Reshaping a nanobody against a PEP-CTERM domain protein

The surface covered by our nanobody was a patch of strands and adjoining loops, with aromatic rings, leucines, exposed backbone and a few charged side chains. It belonged to a PEP-CTERM protein-sorting domain-containing protein from Betaproteobacteria. All the structures and binding effects described here were predicted by computer, and none was measured.

The target sequence was: MKSSLVLAGVALAAGLAAGTAQAQALPIVDGFTSVRLDAAPTLTGAGVTVGLLGSALFSPGSNGIPLVYFPVTGGAIDTATFAGSIEHAGSGLSLTRAGTTVNLSDFVIDTVGGQLTGQVNIGATTLSNVSLFSIGLTGSPAAPFSLSLTATAAGALTSALGLPDLTGVQVGSASTLPITAAVPEPATYAAMLGGLGLLGLVTRRRAKANAAPALA

The starting nanobody was: QVQLVESGGGLVQAGGSLRLSCAASRRLSSLSFVAWFRQAPGKEREFVAKIKIEDGRTTYGDSVKGRFTISRDNAEYLVYLQMDSLKPEDTAVYYCAAVFRSPKKTPGLGGSYWGQGTQVTVSS

Structure prediction before any mutation:
Amino acid sequence: MKSSLVLAGVALAAGLAAGTAQAQALPIVDGFTSVRLDAAPTLTGAGVTVGLLGSALFSPGSNGIPLVYFPVTGGAIDTATFAGSIEHAGSGLSLTRAGTTVNLSDFVIDTVGGQLTGQVNIGATTLSNVSLFSIGLTGSPAAPFSLSLTATAAGALTSALGLPDLTGVQVGSASTLPITAAVPEPATYAAMLGGLGLLGLVTRRRAKANAAPALA
Amino acid sequence: QVQLVESGGGLVQAGGSLRLSCAASRRLSSLSFVAWFRQAPGKEREFVAKIKIEDGRTTYGDSVKGRFTISRDNAEYLVYLQMDSLKPEDTAVYYCAAVFRSPKKTPGLGGSYWGQGTQVTVSS
């Protein structure tokens, strides 16, 4: 719809009452995903050299654990449910051990499937849309998402680099900031947060007694 | 290779303004984008602003949108970050970063295209 940007803005302003914002997937135009490479010391100790591909940016990070920024290049997310995909075309990581290199690139965060997919290149072989990491929660607001190797990714590393089976090992802690084309009105966010805050106060005050269902 | 040098940092009172400059050793037309990041003590670097060189599109992190403006000069070597309505939480080292239009494989974890940083301190 031509007025979907206006509806997205109006729907977010009135969407908590009408529910129209729940169906609006907004295109992503920019941003960065940061990944703290939690497993980098372990990989380095196993003789793996980690490199950057394309537009990836390195920072030394705190405590010597590398922090890598991957530019967000596209995708779409539903601002009410956060369902969608976040694309990172043209960036990645290389893993080299004993003269063999595995390149991981073009990462896509699939918020619905809870996975990070990407391209895998080993020599002349290139595989696309490979499920590389399962996405979990870290409990840390600074890097709230955990990235753990899938069996497919771990198997590729074993076959190409001779690494032990690392299936399920957390290799990264991530934060993502996709920037969408639509800009919701600040008053709508304030009204939504205010309503949720009042509901939380009511339920908290009744925690000793039989707590009322808090749906409004 | 690209060398980036930031300048223009300093001490300013809350509500004040500063303009940062990022000087590139290559023409901006050879770059895909230039971005500003910042790092407060004890925190990880955070995205501040980005300008795509080809079309001039600018994007901003939520904490600075409406207060900061990224731009470039007509001489094609400088990118600016105009910072207005500064707050104490804007205190950080500010870094510029850049990527080539057709990026090659980046050298290992020590081969970043970053400047050395410029300190911005906002007093209350």

Residues were numbered sequentially along each chain, without an antibody numbering scheme. At the start, the nanobody's Phe33, Phe37 and Phe47 gathered around target Phe32. Its Lys50 formed a salt bridge with target Asp30, and its Glu44 formed one with target Arg36, while CDR3 ran along the target from Leu52 to Phe58. Each variant was built from, and compared with, the best design so far, which we'll call the baseline.

1. With Lys104Leu and Thr106Phe in CDR3, predicted affinity was lower. The lysine had grazed target Gly54, and the threonine had grazed target Leu52 and Leu53. Neither replacement found a lasting contact, so the added hydrophobic surface probably had nothing to bury itself against.

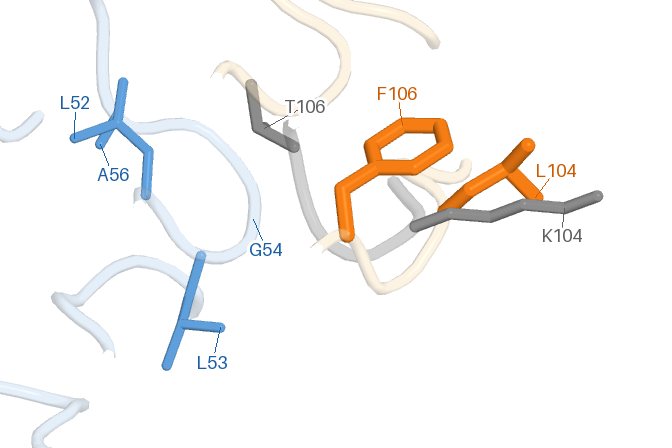
Lys104Leu and Thr106Phe are shown with target Leu52, Leu53 and Gly54, with old side chains gray, new ones orange and target residues blue. Each close-up shows one of several predicted models, with close polar atoms joined by dashes; a bond that most other predictions lack is treated as absent in the text.

2. Lys105Tyr and Thr106Leu, in the same loop, were expected to reduce affinity. The tyrosine kept the lysine's contact with target Leu53 and reached target Asn103, while the leucine traded the threonine's light contacts for a place against target Gly54. This fuller packing did not explain the loss.

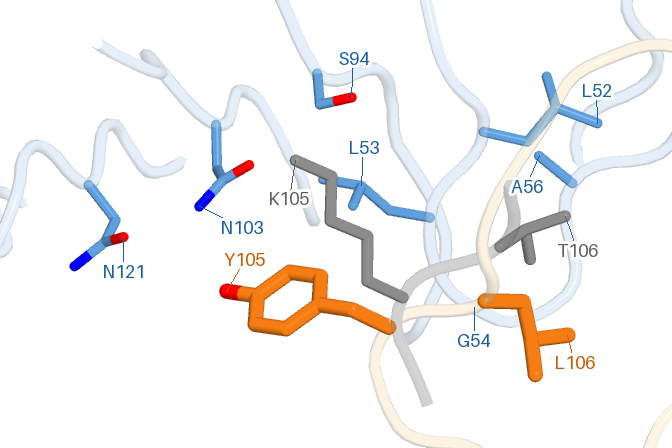
Lys105Tyr and Thr106Leu are shown with target Leu53, Gly54 and Asn103.

3. Thr106Ile and Ser112Gly, both in CDR3, left predicted binding essentially unchanged. Nanobody position 106 remained peripheral, now brushing target Gln119. The serine's hydrogen bond to the backbone of target Phe58 gave way to one between the glycine's backbone and that of target Ala56, perhaps an even exchange. The starting design remained the baseline.

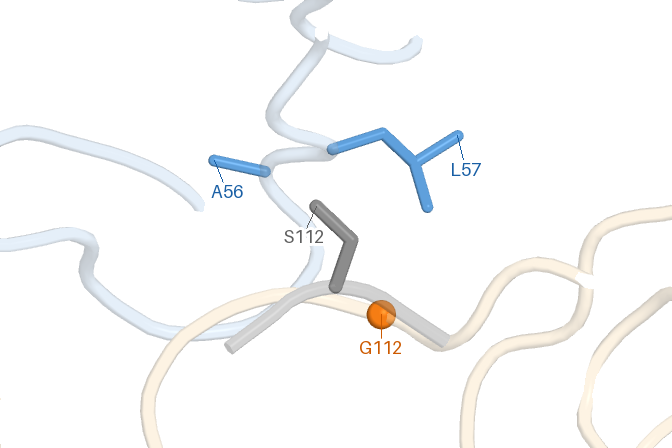
Ser112Gly is shown with target Ala56 and Leu57, the old binder overlaid on the new pose.

4. The variant with Leu109Glu and Gly111Asn in CDR3 was expected to be a stronger binder. The leucine had rested on target Leu52 and Phe58, whereas the glutamate held no steady contact. The asparagine, however, settled against target Gly54, where the glycine had lacked a partner. Nanobody Pro107 also met target Leu53, and nanobody Ser112 hydrogen-bonded to the backbone of target Ala56. The loop seemed to have found a better seat, though neither substitution could be credited alone. Both entered the baseline.

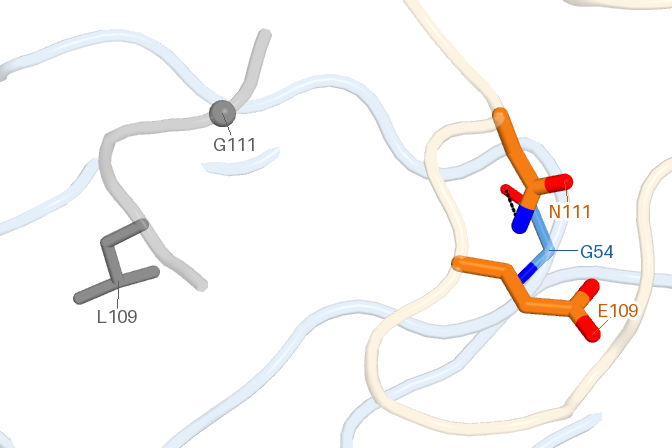
Leu109Glu and Gly111Asn are shown with target Gly54, the old binder overlaid on the new pose.

5. Asn111His and Ser112Met sharply reduced predicted binding. The histidine only skimmed target Gly54, and nanobody Pro103 lost its contact there. Methionine lay against target Leu52, Ala56 and Leu57, but lacked the serine's hydrogen bond to the target backbone. Extra bulk may have lifted the loop away.

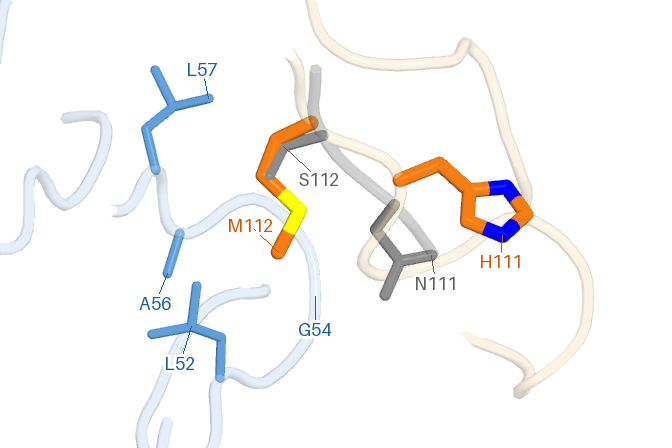
Asn111His and Ser112Met appear with target Leu52, Gly54, Ala56 and Leu57.

6. After Lys105Gly and Pro107Leu in CDR3, predicted affinity was about the same. The lysine's faint contact with target Leu53 vanished, while the leucine kept the proline's contact there and exchanged target Ser94 for Gly90. The pose shifted, bringing backbone hydrogen bonds to target Leu52 and Gly54 but removing packing by nanobody Ala97 and Pro103. Gains and losses apparently cancelled, and the baseline stood.

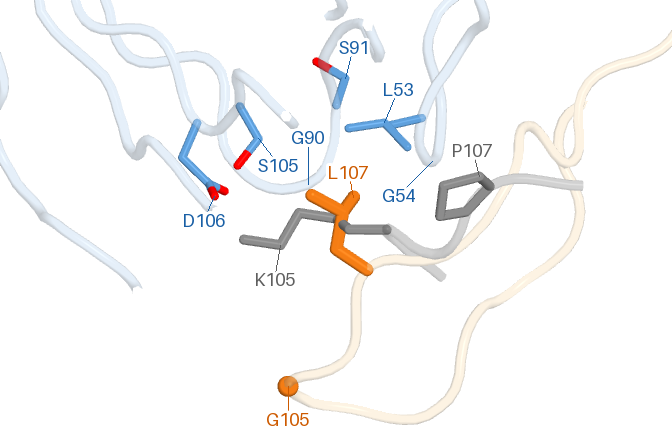
Lys105Gly and Pro107Leu appear with target Leu53 and Gly90, the old binder overlaid on the new pose.

7. Ala97Ser and Val99Ile, at the base of CDR3, gave a much lower predicted affinity. Alanine had sat against target Leu57, which the more polar serine hardly reached. Isoleucine kept the valine's contacts with target Ser55 and Leu57, but nanobody Pro107, Asn111 and Trp114 each lost packing. This suggested a snug hydrophobic spot with little tolerance for added polarity or bulk.

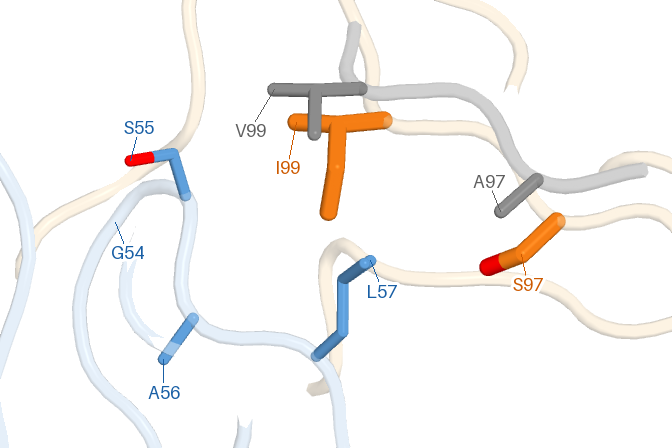
Ala97Ser and Val99Ile are shown with target Ser55 and Leu57.

8. Combining Lys50Arg in CDR2 with Pro107Tyr was expected to give a weaker binder. Arginine preserved the salt bridge to target Asp30. The tyrosine left the proline's site on target Leu53 and Ser94 for target Asn103, Gln119 and Asn121, hydrogen-bonding to the glutamine. The pose moved and nanobody Ala97 and Pro103 lost their packing, which may have outweighed the new contacts.

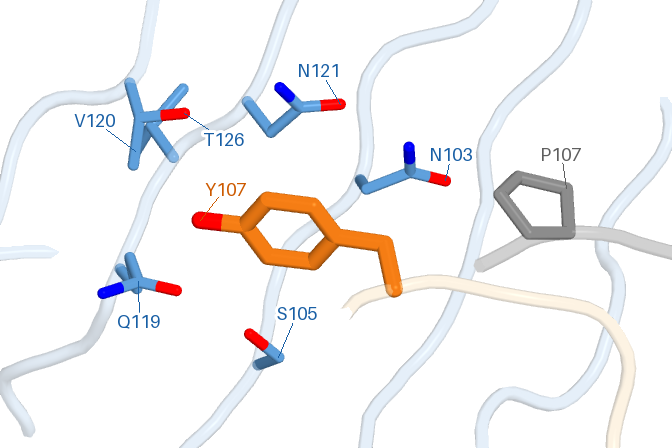
Pro107Tyr appears with target Asn103, Gln119 and Asn121, the old binder overlaid on the new pose.

9. Ser112Trp and Tyr113Ser, at the end of CDR3, were expected to reduce affinity greatly. Tryptophan covered target Leu52, Leu57 and Phe58 at the cost of the serine's hydrogen bond. The tyrosine's slight contact with target Leu57 disappeared, and nanobody Trp114 came away from target Tyr69. The large ring may have disturbed its neighbours.

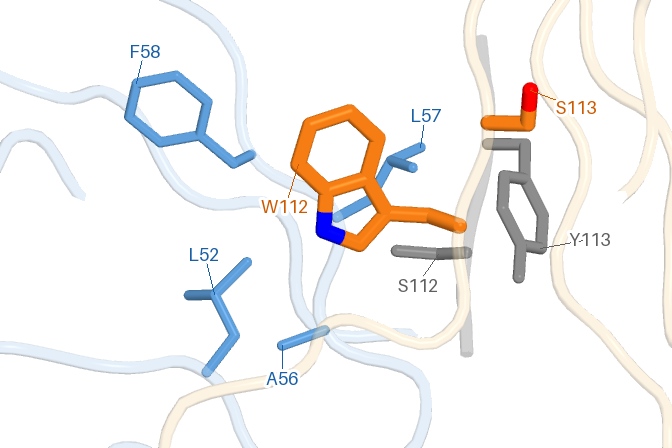
Ser112Trp and Tyr113Ser are shown with target Leu52, Leu57 and Phe58.

10. With Phe33Ala in CDR1 and Asn111Ser, predicted affinity was far lower. The phenylalanine had nestled against target Phe32 and Pro71, both good partners for an aromatic ring, and alanine reached neither. The serine gave up the asparagine's contact with target Gly54, and nanobody Pro103 and Pro107 lost packing too. Either site could have driven the loss.

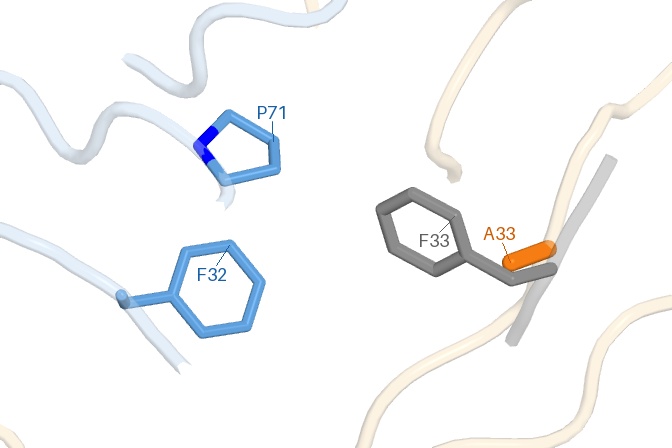
Phe33Ala is shown with target Phe32 and Pro71.

11. Pro107Val and Ser112Tyr reduced predicted binding. Valine lost the proline's hold on target Leu53 and Ser94 and merely brushed target Leu52. Tyrosine, like tryptophan before it, replaced the serine's hydrogen bond with hydrophobic contacts. Meanwhile, nanobody Phe37 and Ala97 parted from target Leu57, again suggesting crowding.

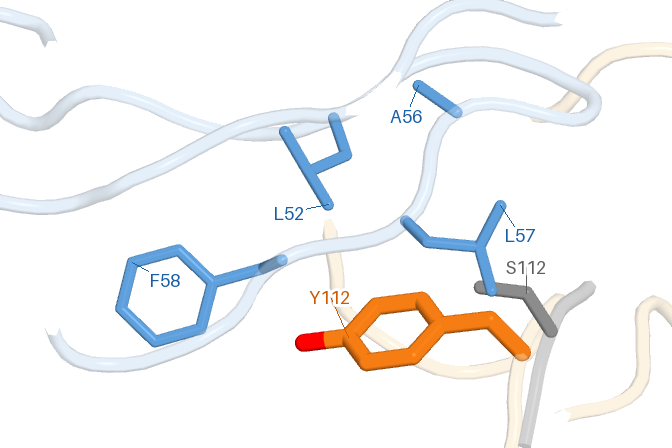
Ser112Tyr appears with target Leu52, Ala56, Leu57 and Phe58.

12. The Lys50Gln and Asn111Val variant was expected to be a much weaker binder. Glutamine offered target Asp30 a neutral hydrogen bond in place of a salt bridge. Valine scarcely met target Gly54, and nanobody Ser112 lost its bond to target Ala56. Nanobody Lys52 and Arg57 formed their own salt bridges to the aspartate, but apparently could not make up the difference.

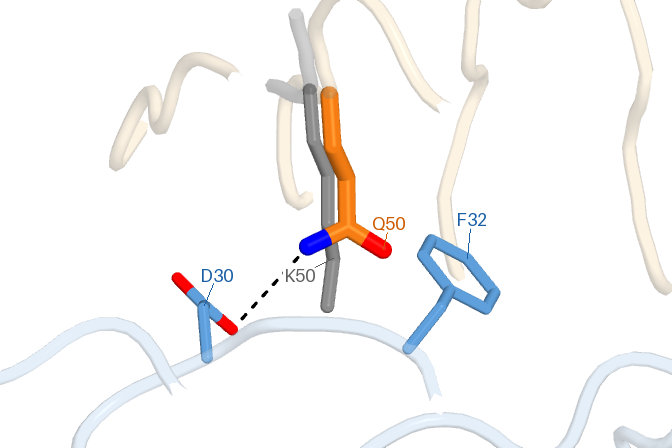
Lys50Gln is shown with target Asp30 and Phe32.

13. For Arg57Ile in CDR2 together with Ser112Trp, predicted binding was greatly reduced. The arginine had only grazed target Val29, and the isoleucine only grazed target Asp30. Tryptophan again spread over target Leu52, Leu57 and Phe58, while nanobody Ala97, Pro107 and Trp114 lost packing. The resemblance to variant 9 made the tryptophan the likelier cause.

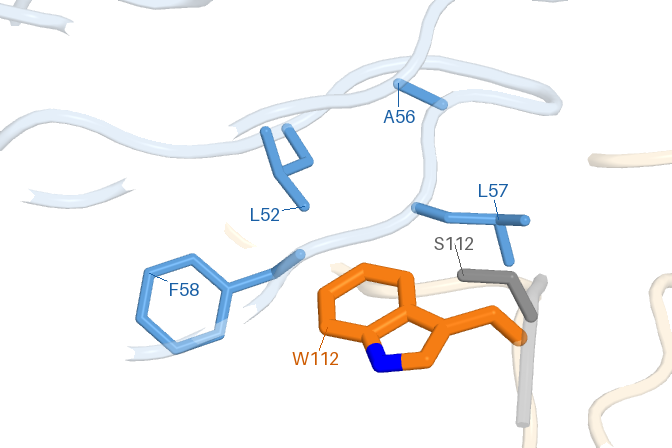
Ser112Trp appears with target Leu52, Ala56, Leu57 and Phe58.

14. Phe100Leu and Ser112Gly, both in CDR3, were expected to enhance affinity. Nanobody position 100 had no steady target contact before or after. Glycine gave up the serine's hydrogen bond and sat lightly by target Ala56 and Leu57. Elsewhere, nanobody Asn111 gained a backbone-to-backbone hydrogen bond with target Gly54, and nanobody Glu44 settled against target Gly61 and Ser62, although nanobody Phe37 left target Leu57. Glycine's flexibility may have eased the loop's fit, but it had brought no net gain in variant 3, so the leucine or the earlier loop changes may also have mattered. Both substitutions joined the baseline.

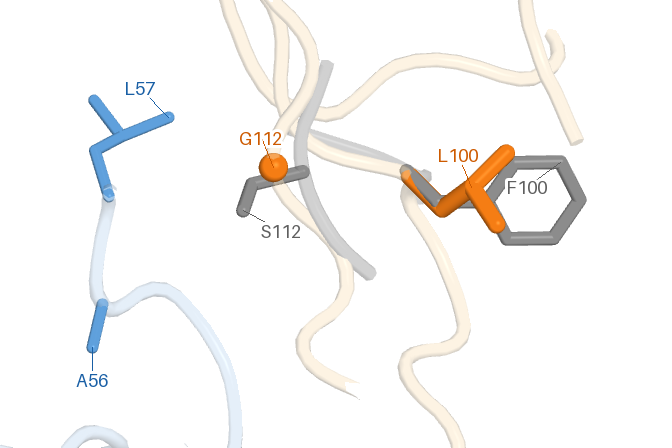
Phe100Leu and Ser112Gly are shown with target Ala56 and Leu57.

15. Phe33Pro and Val99Thr left predicted affinity much lower. The complex could not be modelled reliably, so the new contacts were unknown. Plausibly, it was costly to remove the aromatic ring from target Phe32 and Pro71, to make the valine's site by target Ser55 more polar, or both.

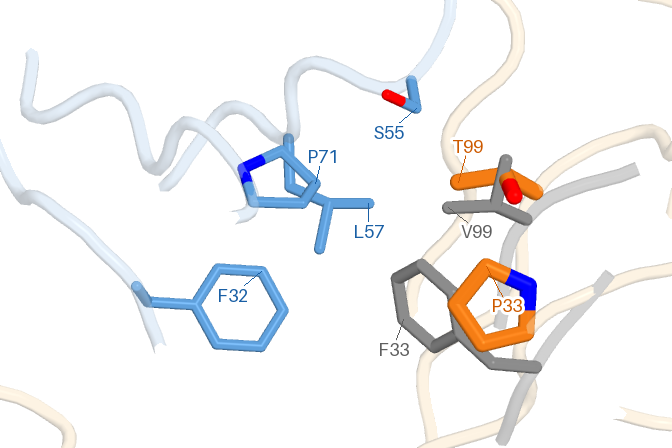
Phe33Pro and Val99Thr appear with target Phe32, Ser55, Leu57 and Pro71.

16. Phe33Tyr with Lys50Asp was expected to make a far weaker binder. Tyrosine retained the ring contacts with target Phe32 and Pro71. Aspartate, though, put a negative charge beside target Asp30, where lysine had supplied a positive one. Repulsion was the likelier explanation, even with nanobody Lys52 picking up a salt bridge there.

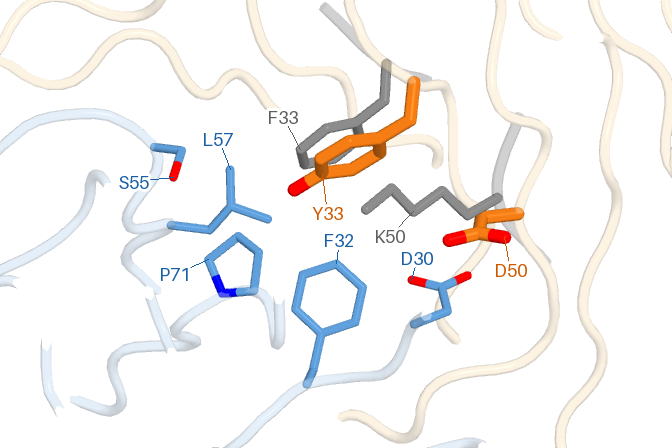
Phe33Tyr and Lys50Asp are shown with target Asp30, Phe32 and Pro71.

17. With Lys50Leu and Gly112Arg, predicted binding fell steeply. No dependable pose emerged, leaving only chemistry to guide us. Leucine could not replace the lysine's salt bridge to target Asp30, and arginine probably needed more room than glycine had occupied beside target Ala56 and Leu57.

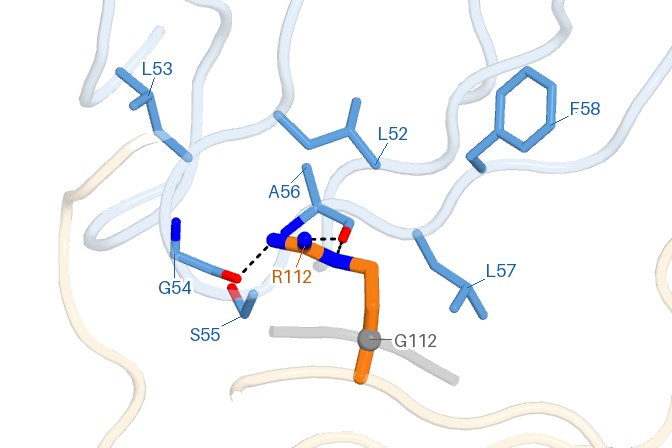
Gly112Arg is shown with the target stretch from Leu52 to Phe58.

18. Phe33Leu and Gly112Val were expected to reduce affinity sharply. The nanobody's placement was too uncertain to assign contacts. Leucine lacked the flat ring that had met target Phe32 and Pro71, and branched valine may have crowded or stiffened the loop near target Ala56 and Leu57.

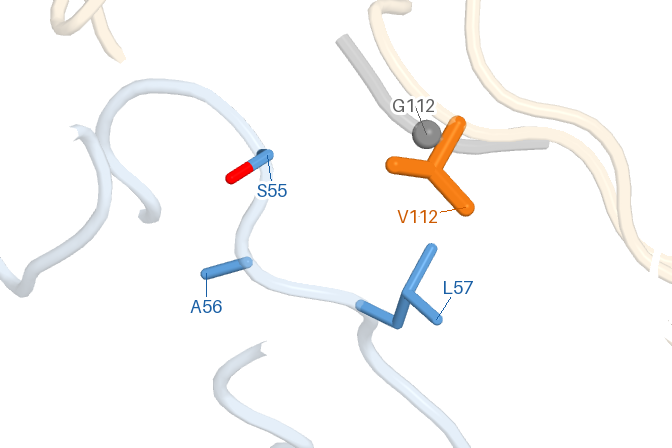
Gly112Val appears with target Ser55, Ala56 and Leu57.

The best design overall was variant 14, carrying Phe100Leu, Leu109Glu, Gly111Asn and Ser112Gly. Its predicted affinity was far higher than that of the starting nanobody, and its interface was modelled with confidence.

Its sequence was: QVQLVESGGGLVQAGGSLRLSCAASRRLSSLSFVAWFRQAPGKEREFVAKIKIEDGRTTYGDSVKGRFTISRDNAEYLVYLQMDSLKPEDTAVYYCAAVLRSPKKTPGEGNGYWGQGTQVTVSS

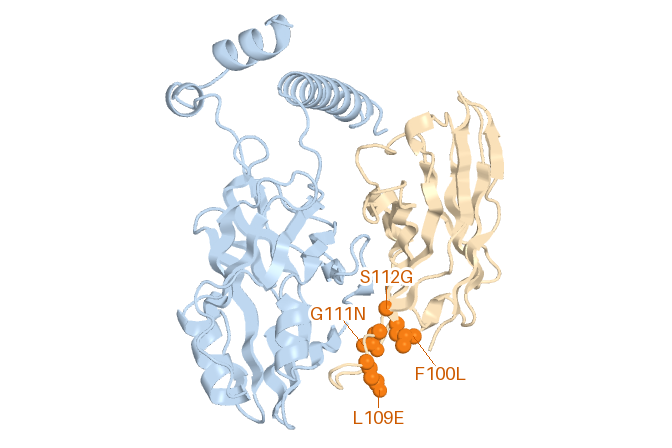
The final complex is shown with the target pale blue, the nanobody pale orange and the side chains changed from the start as orange spheres.

So what did this target want from a binder? The predictions favored an aromatic cluster, the nanobody's Phe33, Phe37 and Phe47, around target Phe32, with a positively charged lysine at nanobody position 50 facing target Asp30. In the framework, Glu44 paired with target Arg36, and Arg45 and Trp114 lay against target Tyr69, although no framework position was varied.

Along target Leu52 to Phe58, the predictions favored a close-fitting CDR3. That meant small hydrophobic side chains at nanobody positions 97 and 99, asparagine at 111 and glycine at 112, with Gly108 and Asn111 bonding backbone to backbone with the target. They disfavored variants that replaced nanobody Phe33 or Lys50, or put anything larger than serine at position 112, and extra hydrophobic bulk at positions 104 to 107 brought no gain. Because substitutions came in pairs, these preferences remained inferences, but on this surface a loop that followed the target's backbone fared better in the predictions than one with larger side chains.